# Fitting an antibody to an acidic patch on a PepSY domain protein

How does an antibody grip a surface where charged and greasy side chains sit together? This site, on a PepSY domain-containing protein from Roseivivax, mixes aspartates and glutamates with arginines and exposed nonpolar residues. Burying a charge costs it its water, so a binder must offer something in return.

Target sequence: MTRSALAALLAALCPVPASAQQDASRPETGRADIVRIMDVLAGIRCEIAPDDIEPTRSGYALHDVLCPDGRYEIVLDDSLQITDRRRQ

Starting antibody Fv: VH: EVHLVESGGALVKPGGSLKLSCAASGFIFSITKLSWVRQTPDKRLEWVATIRQGEENTYYPDSVKGQFTISRDNAKNTLYLQMSSLKSEDTAMYYCSIREFGGKDYWGQGTSVTVSS VL: DVLMTQTPLSLPVSLGDQASISCKSSQSLLSSDGKRYLEWYLQKPGQSPKLLVYKVSTRASGVPDRFSGSGSGTDFTLKISRVEAEDLGTYYCFQRRLETRAFGGGTKLEIK

Folding the sequences together gives this model.
Amino acid sequence: MTRSALAALLAALCPVPASAQQDASRPETGRADIVRIMDVLAGIRCEIAPDDIEPTRSGYALHDVLCPDGRYEIVLDDSLQITDRRRQ
Amino acid sequence: EVHLVESGGALVKPGGSLKLSCAASGFIFSITKLSWVRQTPDKRLEWVATIRQGEENTYYPDSVKGQFTISRDNAKNTLYLQMSSLKSEDTAMYYCSIREFGGKDYWGQGTSVTVSS
Amino acid sequence: DVLMTQTPLSLPVSLGDQASISCKSSQSLLSSDGKRYLEWYLQKPGQSPKLLVYKVSTRASGVPDRFSGSGSGTDFTLKISRVEAEDLGTYYCFQRRLETRAFGGGTKLEIK
């Protein structure tokens, strides 16, 4: 048995993590994400409709957010943390 | 699959009242903005009411404010339009409509309201 | 209330022509955050209206790329680069900024 046969077996046994390399370009905003965003806003007594949620490269832009003291434009990062808040 | 089915359209006399319904399925009703839009015989489209998930958050154009009342029953997945003091200019096809995430737009087939003596 | 004025009211074309439809609002539709709330609908005979374009220039799902929207503030345009028979019908612009909603008067695209 040659050392090259063992190297070939080791290369064949290493799974290529090709599926992990698509994370940066996946703009998949599913219903679960929509509900989480709405729950974050409900926690601060604000309301948004699903069609006002805009995915961005770095998170979400939230439009026409109705809060007790007015209407807002809100920016979330990918962790659903508020990074900008602007009264309309 | 989203379904919106309007009902309750009728022939009514001027000054009368009518309540329209929109039965909904295929989406999460309780979190969705819901609207009524009418198309008059001359093919003009007119928005007549919108309700947010907070049921007190209702909006109307001046032309029907105080005359129409939009409401929702989340337990029955049903949207309503209460119309009163009906006039001939309220004659139209009445549609319910929604907008889902991603620009997905849905309209029912409409229910016909005719106001005539 | 915001008035939406469409021109022309009727647009006769030959198949394969470019078509252009104008919509003007009586007030700016640009919000303080730069957001644009102008949409276009197509209604074919015997059907309910269907969304073609939203946020001024974003095509709805399944809408061919021969449709393009543009404009800002008060002046908006829908263009069809090569008209096909399935494009015939009445086009409506629509504004949904904040609490106000209004349709334009419509533009009938028809074969001359």

All structures and binding effects here are computed estimates that still await experimental testing. Numbering is sequential along each chain, and residues not labelled heavy or light belong to the target. Each design is compared with the reference, the best so far.

## Heavy I28Y and light E99W

Heavy Ile28 grazes Arg31, while light Glu99 forms a salt bridge with Arg71. Predicted binding is essentially unchanged. The new tyrosine and tryptophan rest against those respective arginines in a shifted pose, perhaps offsetting the lost charge pair.

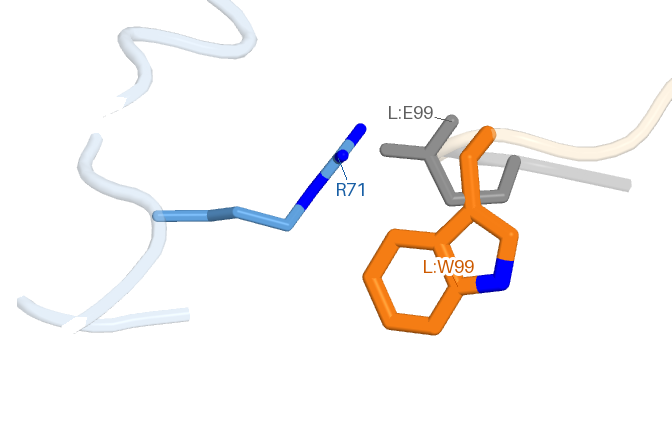
Light E99W by Arg71, with the old binder overlaid on the new pose: old side chain gray, new orange, target blue. Here and below, any dashes link polar atoms that lie close in one sampled model; only those that persist from model to model count as bonds in the text.

## Light R96K

Light Arg96 pairs with Asp51. With lysine, the prediction holds level. The salt bridge survives, suggesting that either positive side chain serves, although heavy Lys33 and Arg52 lose bonds to Asp64.

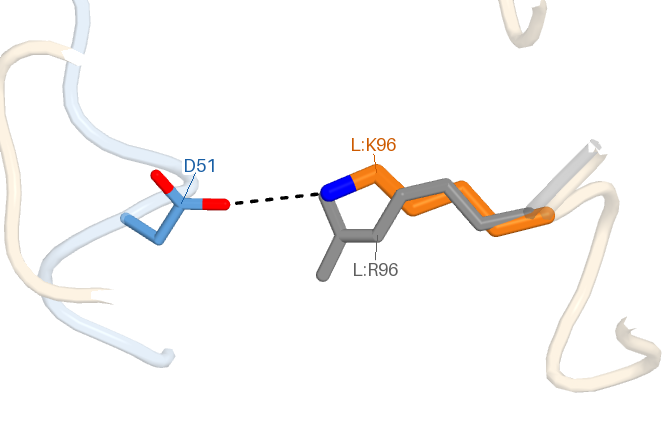
Light R96K beside Asp51.

## Heavy I31L

Heavy Ile31 lies against Met38 and Pro50. The change is predicted to diminish binding. Leucine keeps Met38 but leaves Pro50, and light Lys55 loses its salt bridge to Glu54. Moving the side chain's branch point may loosen the fit here.

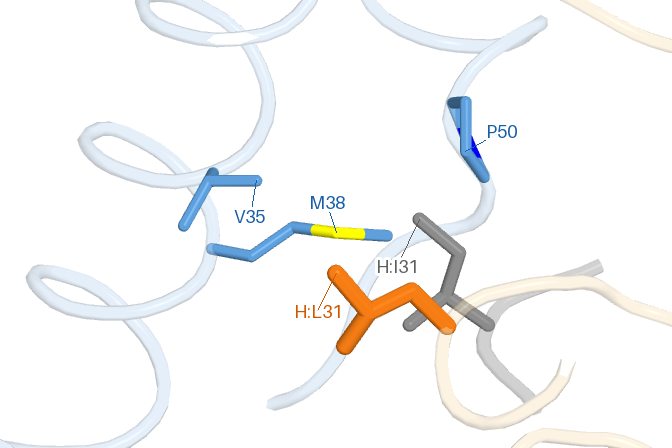
Heavy I31L with Val35, Met38 and Pro50.

## Heavy R52Y

Heavy Arg52 forms salt bridges with Glu47 and Asp64, hydrogen-bonds to their backbones and touches Leu66. The modelled interface deteriorates sharply, and no reliable pose emerges. Neutral tyrosine presumably cannot replace a positive group that ties these acids together.

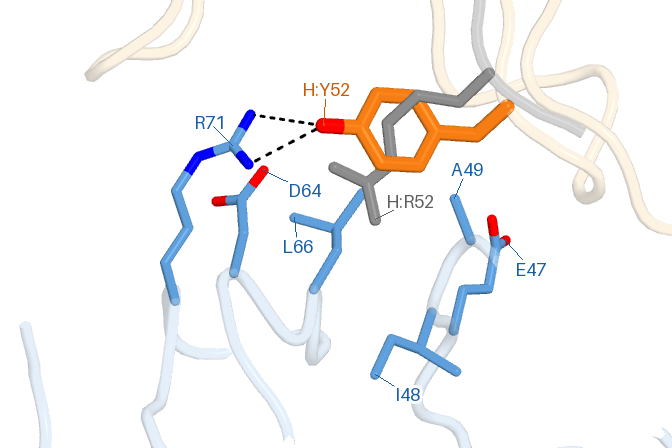
Heavy R52Y among Glu47, Asp64, Leu66 and their neighbors.

## Heavy F27D and heavy R52Y

The same replacement of heavy Arg52 is paired with a change at heavy Phe27, which only brushes Arg31. This design comes out far behind in the prediction, again without a dependable pose. Losing the arginine is enough to explain that, so the aspartate's effect is unknown.

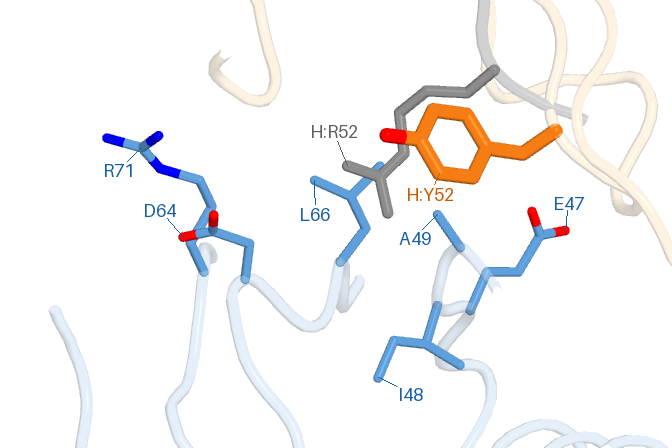
Heavy R52Y with Glu47, Asp64 and nearby residues.

## Heavy I28Y and heavy G54S

Heavy Ile28 sits at the edge of Arg31, and heavy Gly54 hydrogen-bonds to Glu47 through its backbone. The prediction hardly moves. Tyrosine packs against and hydrogen-bonds to Arg31, while serine bonds to Glu47. These bonds may merely replace ones made with water.

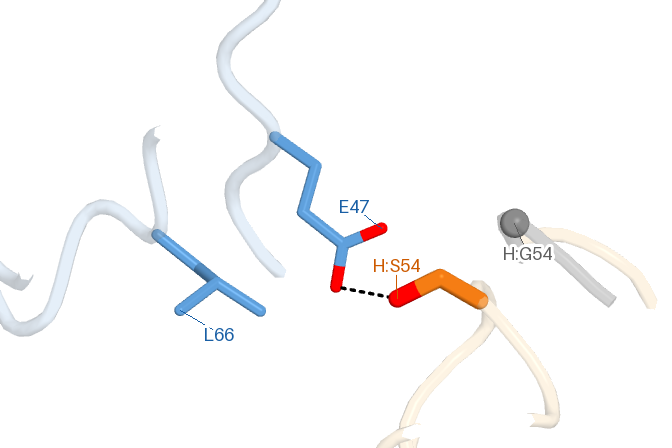
Heavy G54S near Glu47 and Leu66.

## Light L98Y and light E99Q

Light Leu98 skims Asp64, Arg71 and Gln88, and light Glu99 pairs with Arg71. Together the changes are predicted to boost binding, making this the new reference. Tyrosine finds no lasting partner, while glutamine packs against Arg71 and hydrogen-bonds to it. Trading a salt bridge for a neutral contact could help on this acidic surface, though the pair cannot show which change matters.

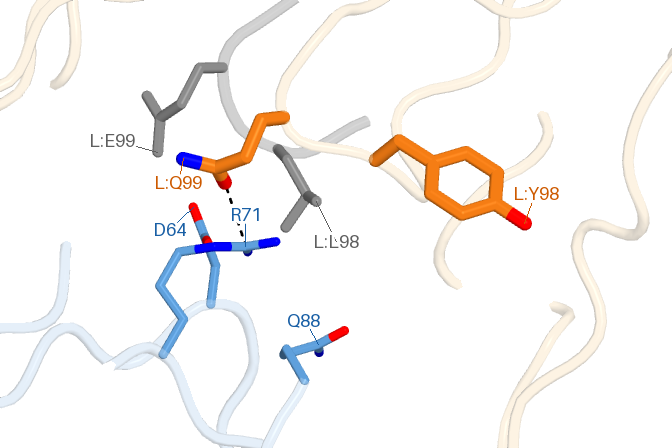
Light E99Q and L98Y with Asp64, Arg71 and Gln88.

## Light Y98L

Light Tyr98, which has no stable contact, reverts to leucine. Predicted binding stays about the same, and the reference keeps tyrosine. Leucine touches Gln88 to no evident benefit, pointing to light Gln99 as the likely source of the previous gain.

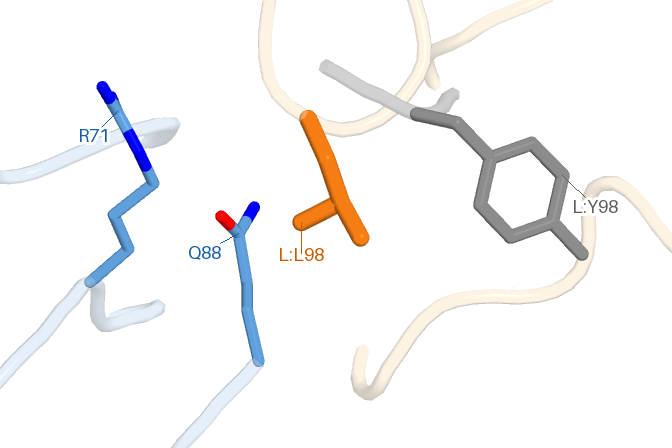
Light Y98L near Arg71 and Gln88.

## Heavy I31L and heavy E100G

Heavy Ile31 covers Met38 and Pro50, while heavy Glu100 just reaches Asp51 in this reference. The result is a predicted tie. The pose shifts, and this time leucine holds both nonpolar partners. Heavy Phe101 gives up Ile34 and Pro50 but gains backbone hydrogen bonds to Asp51 and Asp52, so gains and losses may cancel.

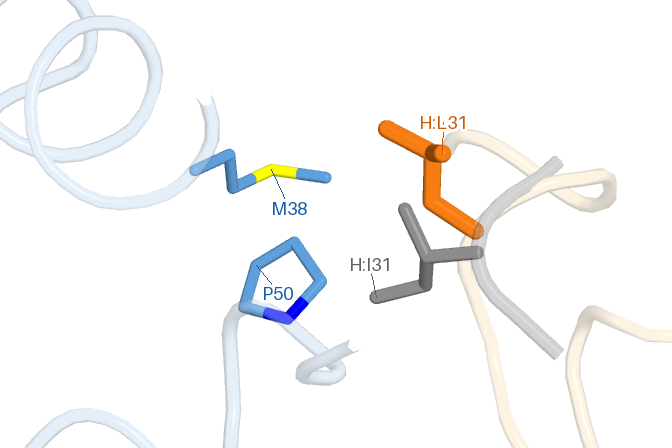
Heavy I31L against Met38 and Pro50.

## Heavy T32Y

Heavy Thr32 has no consistent partner on the target. With tyrosine, predicted binding is stronger, and this design becomes the reference. The ring settles on Pro50, heavy Arg99 gains a salt bridge with Asp51, and heavy Phe101 reaches Thr29. Aromatic faces suit proline rings, and this contact may steady the neighboring ones.

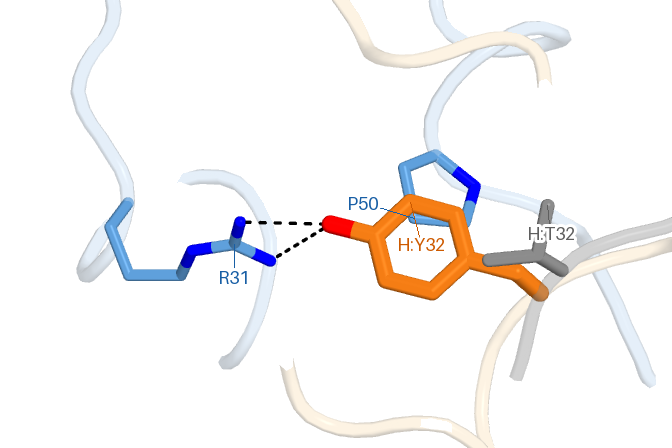
Heavy T32Y with Arg31 and Pro50.

## Heavy Y32A and light Y37S

Heavy Tyr32 rests on Pro50, whereas light Tyr37 makes no regular target contact. Shrinking both leaves the design behind in the prediction. Neither replacement holds the target, and heavy Gln53 loses its hydrogen bond to the Ile48 backbone. Removing the ring from Pro50 is a plausible cause, but the light change may contribute.

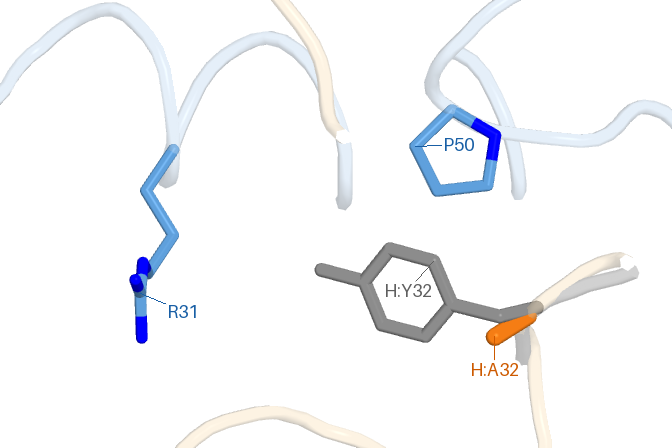
Heavy Y32A near Arg31 and Pro50.

## Heavy Y59L

Heavy Tyr59 packs against Arg71 and hydrogen-bonds to it. The modelled interface fares about equally well with leucine. Both interactions disappear, suggesting that they add little.

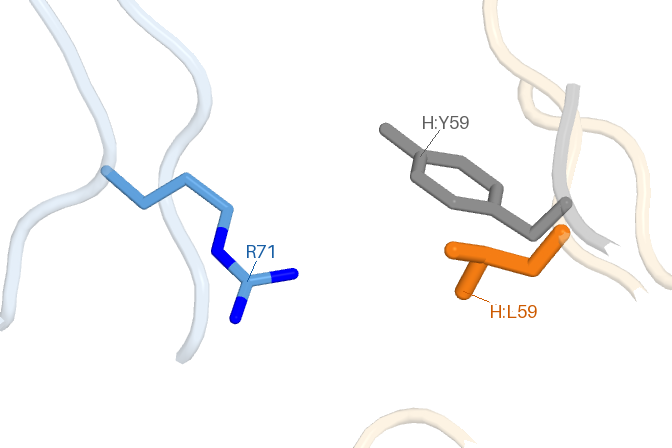
Heavy Y59L beside Arg71.

## Heavy I31P

In the current reference, heavy Ile31 touches Met38. Proline makes little difference to predicted binding. It reaches both Met38 and Pro50, perhaps compensating as heavy Gln53 lets go of Glu47 and Ile48, and heavy Phe101 of Pro50.

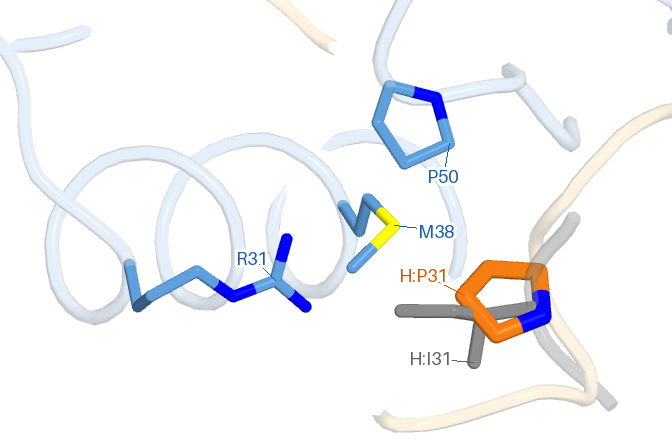
Heavy I31P with Arg31, Met38 and Pro50.

## Heavy Q53H and light K35H

Heavy Gln53 lies against Glu47 and hydrogen-bonds to the Ile48 backbone; light Lys35 has no persistent contact here. Predicted binding is much weaker. Heavy His53 keeps Glu47 but loses the hydrogen bond, and light His35 stays unengaged. The pose shifts, breaking heavy Arg99's salt bridge and pulling heavy Phe101 off Pro50 and Ile53. Either a poorly fitting ring or the reduced positive charge could be responsible.

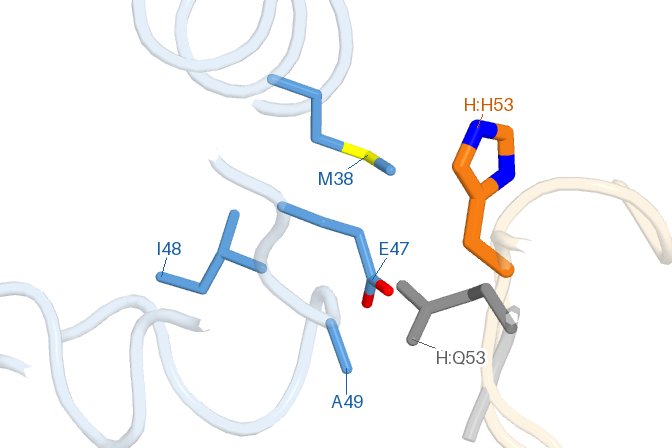
Heavy Q53H with Met38, Glu47, Ile48 and Ala49.

## Heavy G54L and light S32Y

Heavy Gly54 now only grazes Glu47, as light Ser32 does Arg86. The modelled interface deteriorates. Leucine packs on Glu47 and bonds to it through the backbone, while tyrosine meets Glu73 and Arg86. Light Tyr37 gains a hydrogen bond to His63, but heavy Arg99 loses its salt bridge to Asp51. Covering charges with bulky groups may cost more than the packing repays.

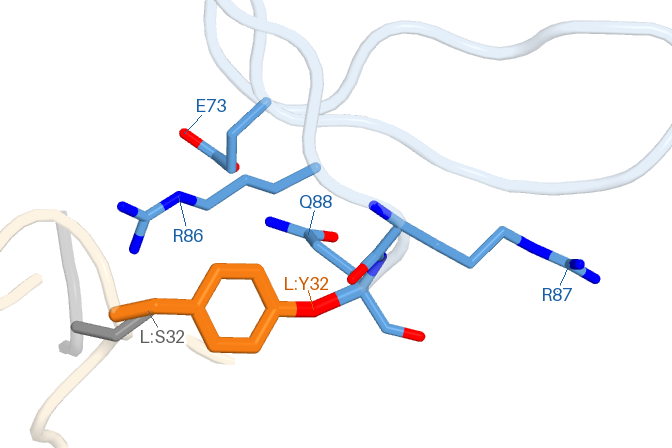
Light S32Y with Glu73, Arg86, Arg87 and Gln88.

## The resulting antibody

The best design carries heavy T32Y, light L98Y and light E99Q. It comes out far ahead of the start in the prediction, with a confidently modelled interface.

Its sequences: VH: EVHLVESGGALVKPGGSLKLSCAASGFIFSIYKLSWVRQTPDKRLEWVATIRQGEENTYYPDSVKGQFTISRDNAKNTLYLQMSSLKSEDTAMYYCSIREFGGKDYWGQGTSVTVSS VL: DVLMTQTPLSLPVSLGDQASISCKSSQSLLSSDGKRYLEWYLQKPGQSPKLLVYKVSTRASGVPDRFSGSGSGTDFTLKISRVEAEDLGTYYCFQRRYQTRAFGGGTKLEIK

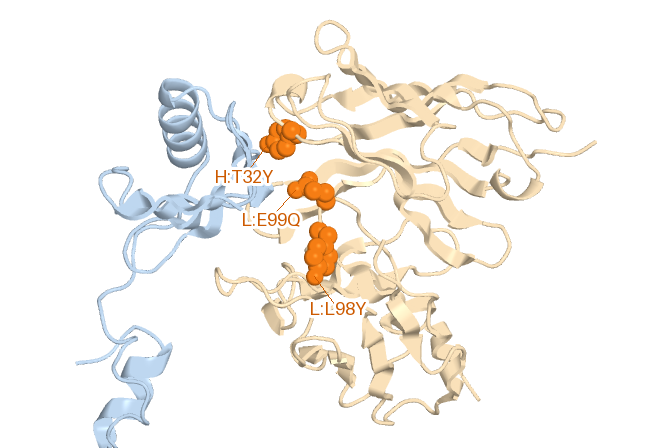
The final complex, with the target pale blue, the binder pale orange and changed side chains as orange spheres.

## What this target wants

The predictions favor positive side chains facing the acids, above all heavy Arg52 at Glu47 and Asp64. Heavy Lys33 pairs with Asp52 and Asp64, light Lys55 with Glu54, and heavy Arg99 with Asp51, which also accepts arginine or lysine at light 96.

For the nonpolar patch, they favor tyrosine at heavy 32 on Pro50, alongside isoleucine or proline at heavy 31 on Met38. Heavy Phe101, never varied, spans Ile34, Pro50, Ile53 and Pro55. Facing Arg71, neutral glutamine appears preferable at light 99, while light 98 and heavy 59 take leucine or tyrosine.

The clearest change to avoid is tyrosine at heavy 52, and leucine alone at heavy 31 is also disfavored. Paired changes suggest, less firmly, keeping heavy Gln53 and light Lys35, and avoiding added bulk at heavy 54 and light 32.